# Side-chain substitutions in a minibinder against FlgN

The starting design is a 64-residue, three-helix minibinder modelled against the flagella synthesis protein FlgN from Colwelliaceae.

Target sequence: MTTEFDGQQALDQQLQQLQQLLLILEQEKEILIKSDPEQLTSIGLVKDEILLAIQSLDKQIEQSVQFRQGKAQGLYDNALAQIEQCLLQCKDQNTVNGKIIQQSQLAVERMKTSLLQSHNKSSLTYDNKGKTSGGLSSLDVKA

Starting binder sequence: MTAKEFLELFERLFRESPYKTIIVFGFYDEFLKIKDEWKEKDPETYEKIVKALLKAMDEVILNQ

Here is the predicted structure of the unmutated complex.
């Protein structure tokens, strides 16, 4: 008697995990738009946990000879189709979320320049022996 | 929120979060709303916040 692997049950679990991921990605979008820092950290941890669970289950399914044999017989065609559709939805939502993050990255250089200019106007100092620097070129240019 | 609480929260969330760019964006935006008050009432912590934001911005830019 071999150890039981139930391919349908495993695929049902995988679909459930992907459905959970889709909900998390939808929540991530809302939190990204609001820029709420504590919610961002919280949703990121939840997303990392579910991604690890999905990867672990995917590896178990991939390693199962029983699953491969049943798949070759067409036993899982409907479950696999549902999984593929949910995965496409996750990929689409992740692309939307990635574009929001990319827009914020384009702004960071302008923010740095603005902050340096504002700070240097109020914090001008001699750095030694009569040299006055704008405070700034030395902080950021060579990094 | 005090300047000290803001600094502590920013440094913790920036360190822990995978959303570093969004964290910097959100905290910089909030900082702009209150910075003049903190510059007057707690200038030491105000300076630490400016330095922490600049360091985080450099990290985000470097990792593009």
């Amino acid at each position: 008697m071999t150890t039981e692997f139930d391919g349908q049950q495993a695929l049902d679990q995988q679909l459930q995990q992907l459905q959970q991921l889709l909900l998390i990605l939808e929540q991530e979008k809302e939190i990204l738009i609001k820029s709420d820092p504590e919610q961002l950290t919280s949703i990121g941890l939840v997303k990392d946990e579910i991604l690890l669970a999905i990867q672990s289950l995917d590896k178990q399914i991939e390693q199962s000879v029983q699953f491969r044999q049943g798949k070759a017989q067409g036993l899982y065609d409907n479950a696999l189709a549902q999984i593929e559709q949910c995965l496409l939805q996750c990929k689409d939502q992740n692309t939307v979320n990635g574009k929001i993050i990319q827009q914020s990255q384009l702004a960071v250089e302008r923010m740095k320049t603005s902050l340096l200019q504002s700070h240097n106007k109020s914090s001008l100092t001699y750095d030694n022996k009569g040299k006055t620097s704008g405070g700034l070129s030395s902080l950021d240019v060579k990094a | 929120m005090t300047a000290k609480e803001f600094l502590e929260l920013f440094e913790r969330l920036f360190r822990e979060s995978p959303y570093k760019t969004i964290i910097v964006f959100g905290f910089y935006d909030e900082f702009l709303k209150i910075k003049d008050e903190w510059k007057e009432k707690d200038p030491e912590t105000y300076e630490k916040i400016v330095k922490a934001l600049l360091k985080a911005m450099d990290e985000v830019i470097l990792n593009q």

The binder covers two neighbouring parts of the target. Its first helix, the following loop and the start of its second helix lie against a patch that includes target Glu28, Leu32, Pro37 and Leu40. Its third helix and part of its second run along the target helix bearing Val108, Met111, Lys112 and Leu115.

All structures and outcomes here are computed, not measured, and real binding may differ. Each variant is compared with the template, the best design up to that point, and every substitution is in the binder.

## 1. Ile22 to Asn and Glu30 to Arg

In the second helix, Ile22 touches target Leu32, Ser35, Leu40 and Ile101, while Glu30 has no lasting partner. With both replaced, predicted affinity is much higher, and this variant becomes the template. Asn22 stays against target Leu32 and hydrogen-bonds to Ser104, and Arg30 forms salt bridges with target Asp36 and Glu38. A positive charge probably suits this acidic patch, although the two substitutions' contributions cannot be separated.

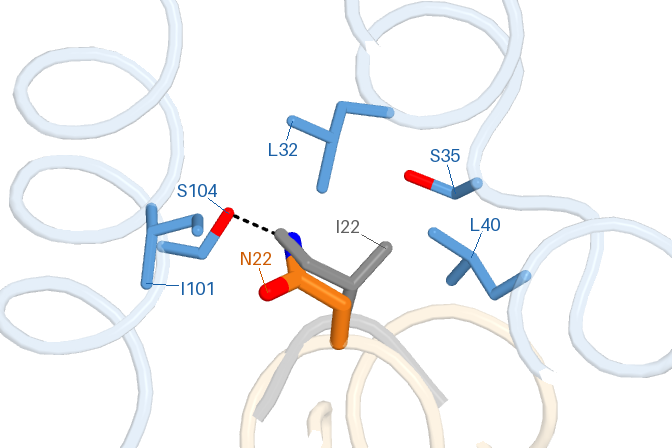
Ile22 to Asn near target Leu32, Ser35 and Ser104, with the old side chain gray, the new one orange and target residues blue. Each close-up shows one of several predicted models, with close polar atoms joined by dashes; a bond that most other predictions lack is treated as absent in the text.

## 2. Phe31 to Ile and Leu54 to Phe

Phe31, in the second helix, grazes target Leu115, and Leu54, in the third, rests on target Leu115 and Leu116. The modelled interface deteriorates sharply. Ile31 makes no persistent contact, while Phe54 keeps both leucines and adds target Lys112. The ring may be too bulky here, or losing Phe31 may disturb the binder's own packing.

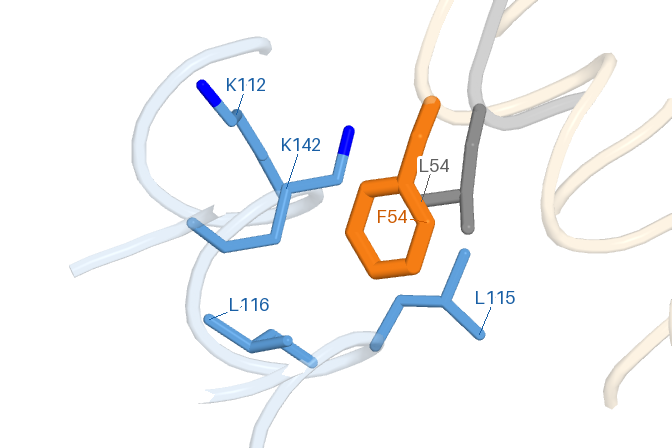
Leu54 to Phe, with target Lys112, Leu115 and Leu116.

## 3. Asp58 to Leu

Asp58, in the third helix, forms a salt bridge with target Lys112. Predicted affinity is lower with leucine, which only brushes the lysine. The lost charge pair is the likely cause.

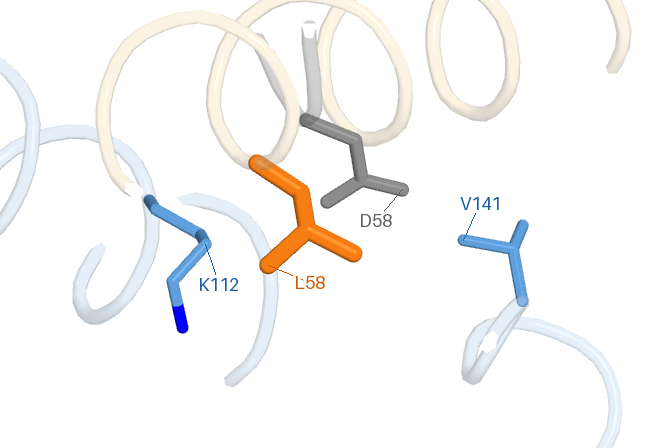
Asp58 to Leu beside target Lys112 and Val141.

## 4. Tyr19 to Val

From the loop after the first helix, Tyr19 hydrogen-bonds to target Glu28 and Lys47 and lies against Leu40 and Gly44. The modelled interaction gets much weaker. Valine touches target Leu40 and Ile101 but makes neither hydrogen bond, suggesting that the site needs tyrosine's reach and polar tip.

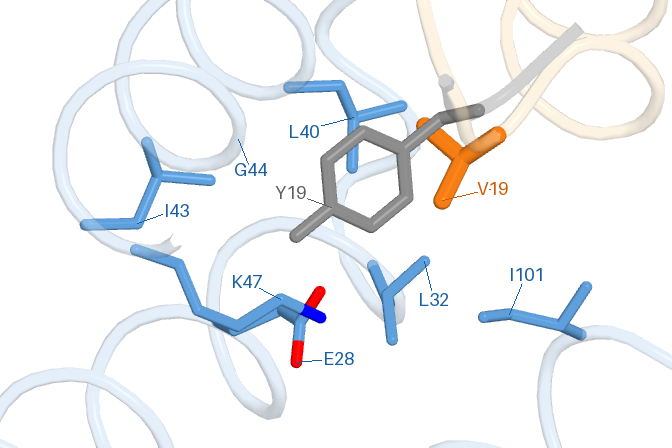
Tyr19 to Val among target Glu28, Leu40, Lys47 and Ile101.

## 5. Tyr19 to Trp and Ile23 to Lys

Tyr19 links target Glu28 and Lys47, and Ile23, in the second helix, sits on target Pro37. Together, the substitutions are predicted to be harmful. Trp19 keeps a hydrogen bond to target Glu28 and meets Leu32, Leu40 and Ile101, but loses Lys47 and Gly44. Lys23 adds contact with target Leu40 and a hydrogen bond to Thr41. The larger ring may fit less well, or the lysine's charge may be costly beside nonpolar surface.

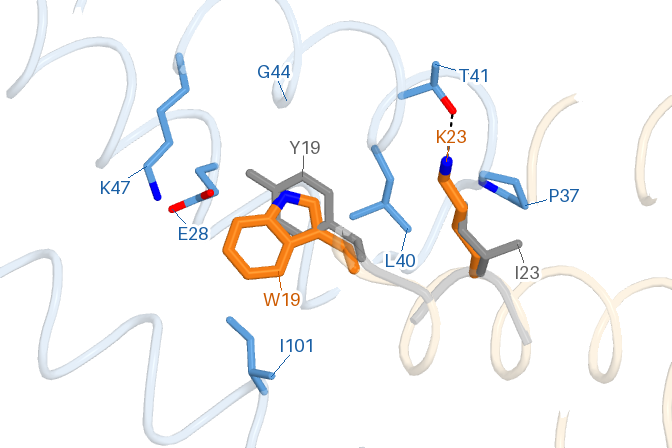
Tyr19 to Trp and Ile23 to Lys, with target Glu28, Pro37, Leu40 and Thr41.

## 6. Phe27 to Ile

Phe27, in the second helix, lies against target Pro37. Isoleucine is predicted to be harmless but brings no gain, so it is not carried forward. It touches the same proline, which apparently accepts either nonpolar side chain.

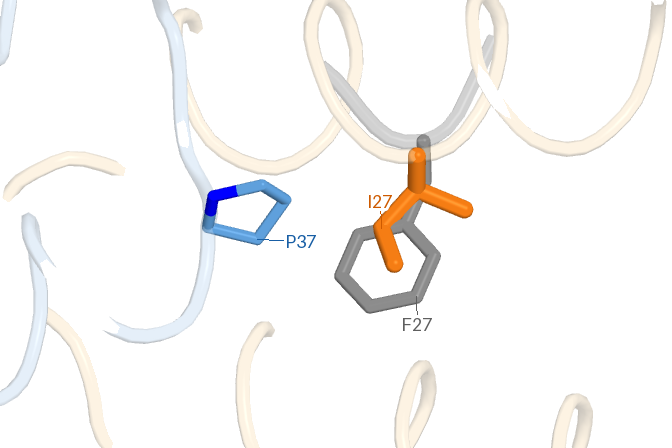
Phe27 to Ile next to target Pro37.

## 7. Leu54 to Gln

Leu54 contacts target Leu115 and Leu116 from the third helix. With glutamine, predicted affinity is much lower. Only the contact with target Leu115 remains, and a polar amide is probably a poor match for this hydrophobic surface. Alongside variant 2, this suggests that both leucine's shape and its nonpolar character may matter.

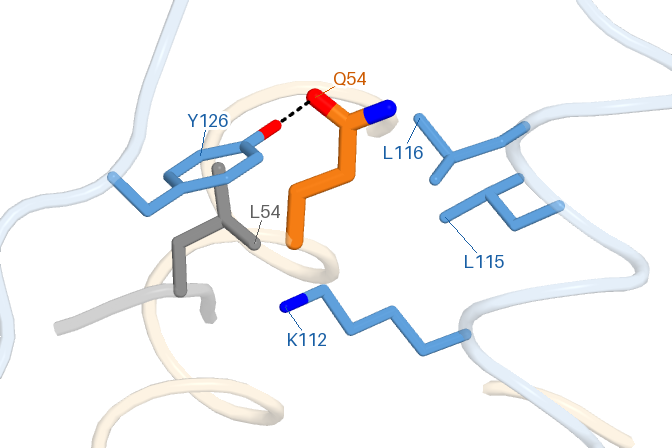
Leu54 to Gln, with target Lys112, Leu115 and Leu116.

## 8. Tyr19 to Arg

The loop residue Tyr19 hydrogen-bonds to both an acid and a base, target Glu28 and Lys47. Arginine is predicted to be very harmful. It forms a salt bridge with target Glu28 and touches Ile101, but brings its positive charge close to Lys47. Repulsion and the loss of ring packing plausibly outweigh the new charge pair.

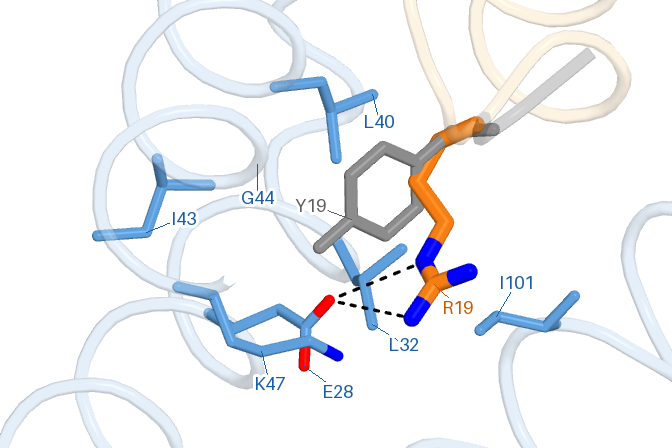
Tyr19 to Arg among target Glu28, Lys47 and Ile101.

## 9. Val24 to Leu and Arg30 to Glu

In the second helix, Val24 has no consistent target contact, while Arg30 pairs with target Asp36 and Glu38 and touches Pro37. The modelled interaction becomes far weaker. Leu24 reaches target Val108, but Glu30 loses all of arginine's contacts. Returning an acid to an acidic patch is a likely cause, consistent with variant 1, though an effect of Leu24 cannot be excluded.

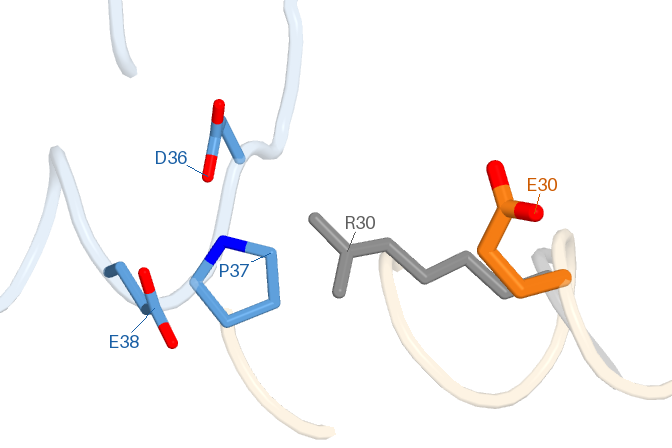
Arg30 to Glu, with target Asp36, Pro37 and Glu38.

## 10. Ser17 to Leu

Ser17, in the loop, makes only glancing contact with target Thr41. Predicted affinity is essentially unchanged, and the template stays. Leu17 settles against that threonine, while binder Ile23 loses target Pro37 and binder Asn22 trades its hydrogen bond to target Ser104 for one to the Leu32 backbone. Gains and losses may cancel.

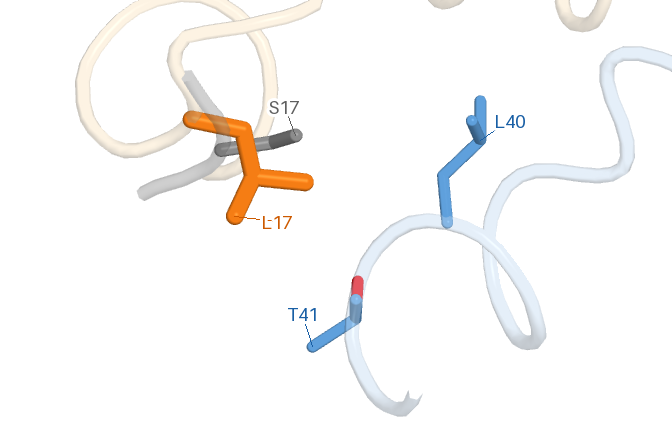
Ser17 to Leu beside target Leu40 and Thr41.

## 11. Thr21 to Ala

Thr21, early in the second helix, rests against target Ser104 and Gln105. The modelled interface improves, and Ala21 joins the template. Alanine keeps both contacts, and binder Lys39 regains a hydrogen bond to target Ser122 that was lost in variant 1. A smaller side chain may let the helices sit together more easily.

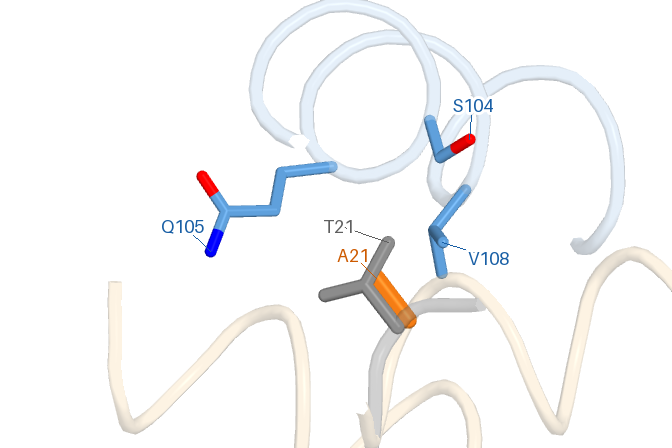
Thr21 to Ala, with target Ser104, Gln105 and Val108.

## 12. Asp29 to Asn

Asp29, in the second helix, has no regular partner on the target. The modelled interaction holds steady with asparagine, which is not retained. It also stays clear of the target, so the charge here probably matters little.

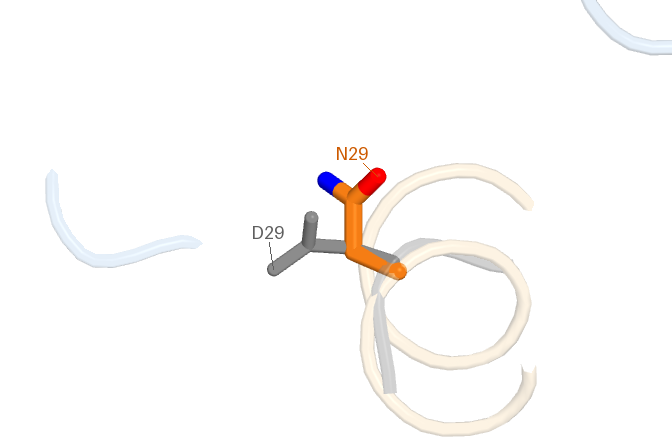
Asp29 to Asn, with no target residue near enough to be drawn.

## 13. Glu47 to Val

Glu47, in the third helix, hydrogen-bonds to target His119. The substitution is predicted to be harmless, and the template is unchanged. Valine gives up the bond without finding another partner, which suggests that the bond contributes little.

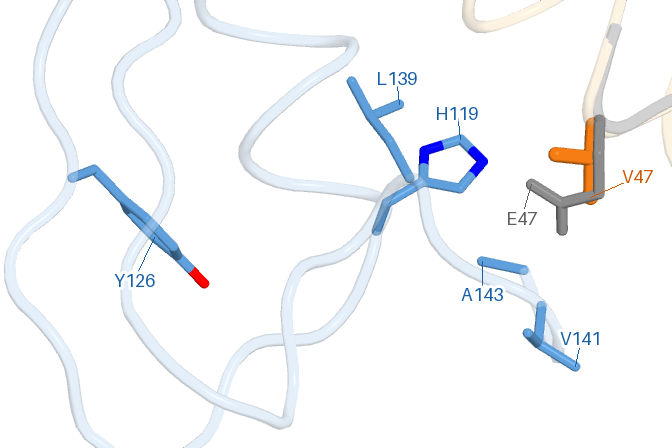
Glu47 to Val, with target His119 and Tyr126 among the residues drawn.

## 14. Tyr28 to Leu

Tyr28, in the second helix, lies on target Met111 and Leu115. Predicted affinity stays about the same, so tyrosine remains. Leucine touches the same residues, implying that nonpolar contact matters more here than the ring or its hydroxyl.

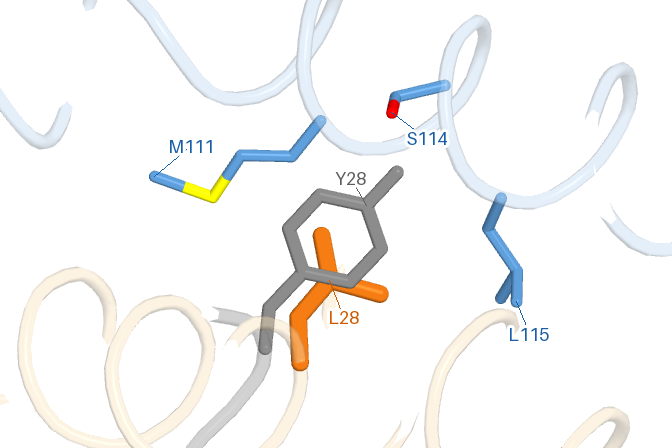
Tyr28 to Leu beside target Met111, Ser114 and Leu115.

## 15. Phe25 to Val

Phe25, in the second helix, contacts target Ser35 and Met111. The modelled interaction gets stronger, and Val25 is carried forward. Valine keeps both partners and adds target Ser104. Nearby, binder Asn22 gains hydrogen bonds to target Ser35 and the Leu32 backbone, and binder Ile23 reaches target Leu40. Removing the bulky ring probably lets this stretch of helix seat more closely.

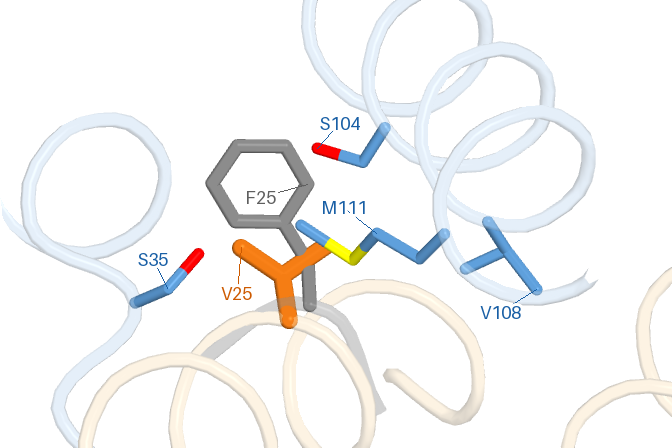
Phe25 to Val among target Ser35, Ser104, Val108 and Met111.

## 16. Gly26 to Asn

Gly26, in the second helix, lies just within reach of target Ser35. Asparagine is predicted to be harmful. It hydrogen-bonds to the side chain and backbone of target Ser35 and touches Pro37, but binder Asn22 loses its contacts with target Leu32 and Ser35. The added side chain appears to displace a more favorable arrangement.

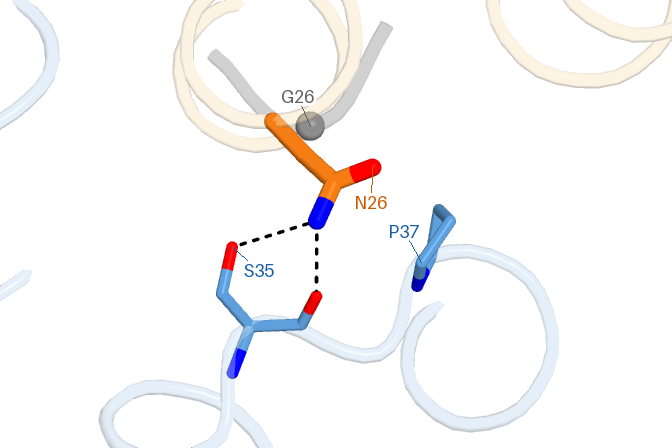
Gly26 to Asn, with target Ser35 and Pro37.

## 17. Leu13 to Phe and Val60 to His

Leu13, in the first helix, touches target Pro37, and Val60, in the third, touches target Gln105 and Val108. The modelled interface deteriorates. Both new residues keep those partners and Phe13 adds target Glu38, while binder Asn22 loses its packing against target Leu32. These small shifts do not clearly explain the result or show which substitution is responsible.

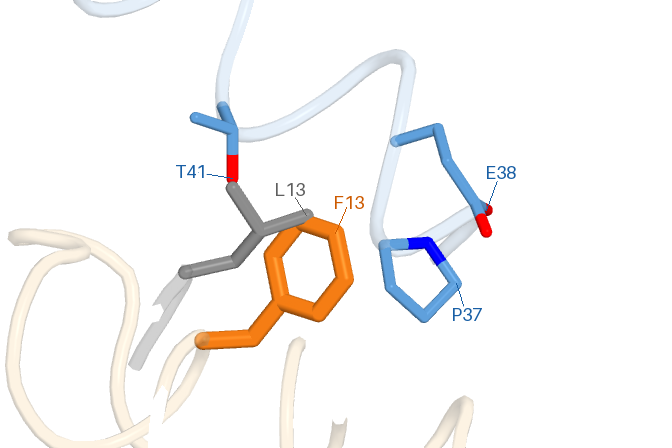
Leu13 to Phe near target Pro37, Glu38 and Thr41.

## 18. Phe14 to Tyr and Val50 to Ile

Phe14, in the first helix, makes no sustained target contact, while Val50, in the third, meets target Leu115 and His119. Predicted affinity is about level, and neither substitution is kept. The contacts are the same at both positions, as might be expected of conservative changes.

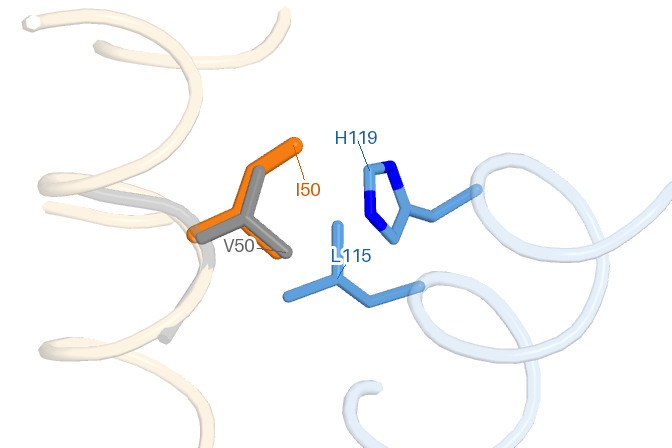
Val50 to Ile beside target Leu115 and His119.

## 19. Pro18 to Lys and Phe31 to Tyr

Pro18, in the loop, has no stable partner, and Phe31, in the second helix, skims target Leu115. The pair is predicted to be harmless, with no gain, and the template stands. Lys18 forms a salt bridge with target Asp48, and Tyr31 rests more fully on target Leu115. The contacts do not explain why these additions bring no benefit.

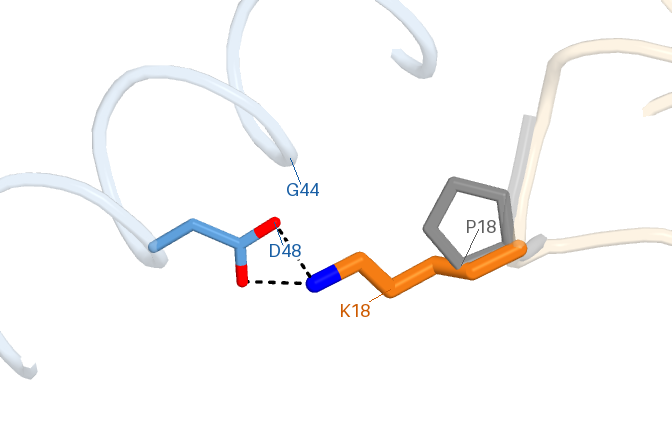
Pro18 to Lys, with target Gly44 and Asp48.

## The best design and what the target favors

The best design is variant 15, which carries Ile22 to Asn, Glu30 to Arg, Thr21 to Ala and Phe25 to Val. Its predicted affinity is much higher than that of the starting design, and its interface is modelled with confidence.

Final binder sequence: MTAKEFLELFERLFRESPYKANIVVGFYDRFLKIKDEWKEKDPETYEKIVKALLKAMDEVILNQ

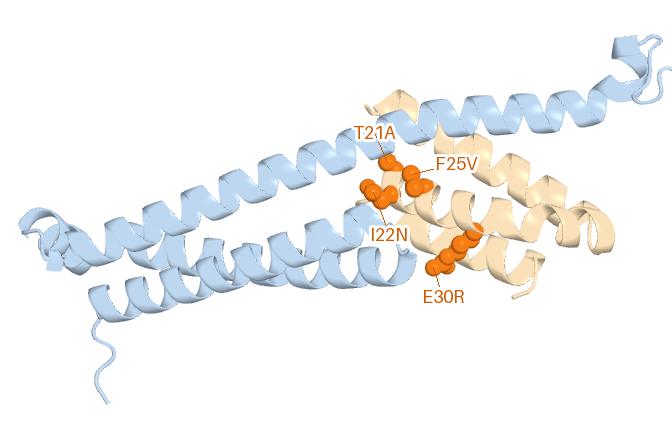
The final complex, with the target pale blue, the binder pale orange and side chains that differ from the start as orange spheres.

At binder position 19, the predictions favor tyrosine, whose neutral ring lies on target Leu40 while its hydroxyl reaches Glu28. In the third helix, they favor leucine at 54 against target Leu115 and Leu116, and an acid at 58 opposite target Lys112. Binder Met57 also spans this target helix, though no variant tests it.

In the second helix, the predictions favor compact side chains where the proteins approach closely: alanine at 21, valine at 25 and glycine at 26. They also favor, as a pair, asparagine at 22 for hydrogen bonding near target Ser35 and Ser104, and arginine at 30 beside target Asp36. Binder positions 27 and 28 accept aliphatic replacements for their rings, and 29 and 47 can lose their charge.

The models argue against a short or positively charged residue at binder position 19, a polar one at 54, loss of the acid at 58, added bulk at 21, 25 or 26, and probably an acid at 30. Extra contacts alone do not reliably raise predicted affinity for this target, especially when they displace a neighbour's hydrogen bonds.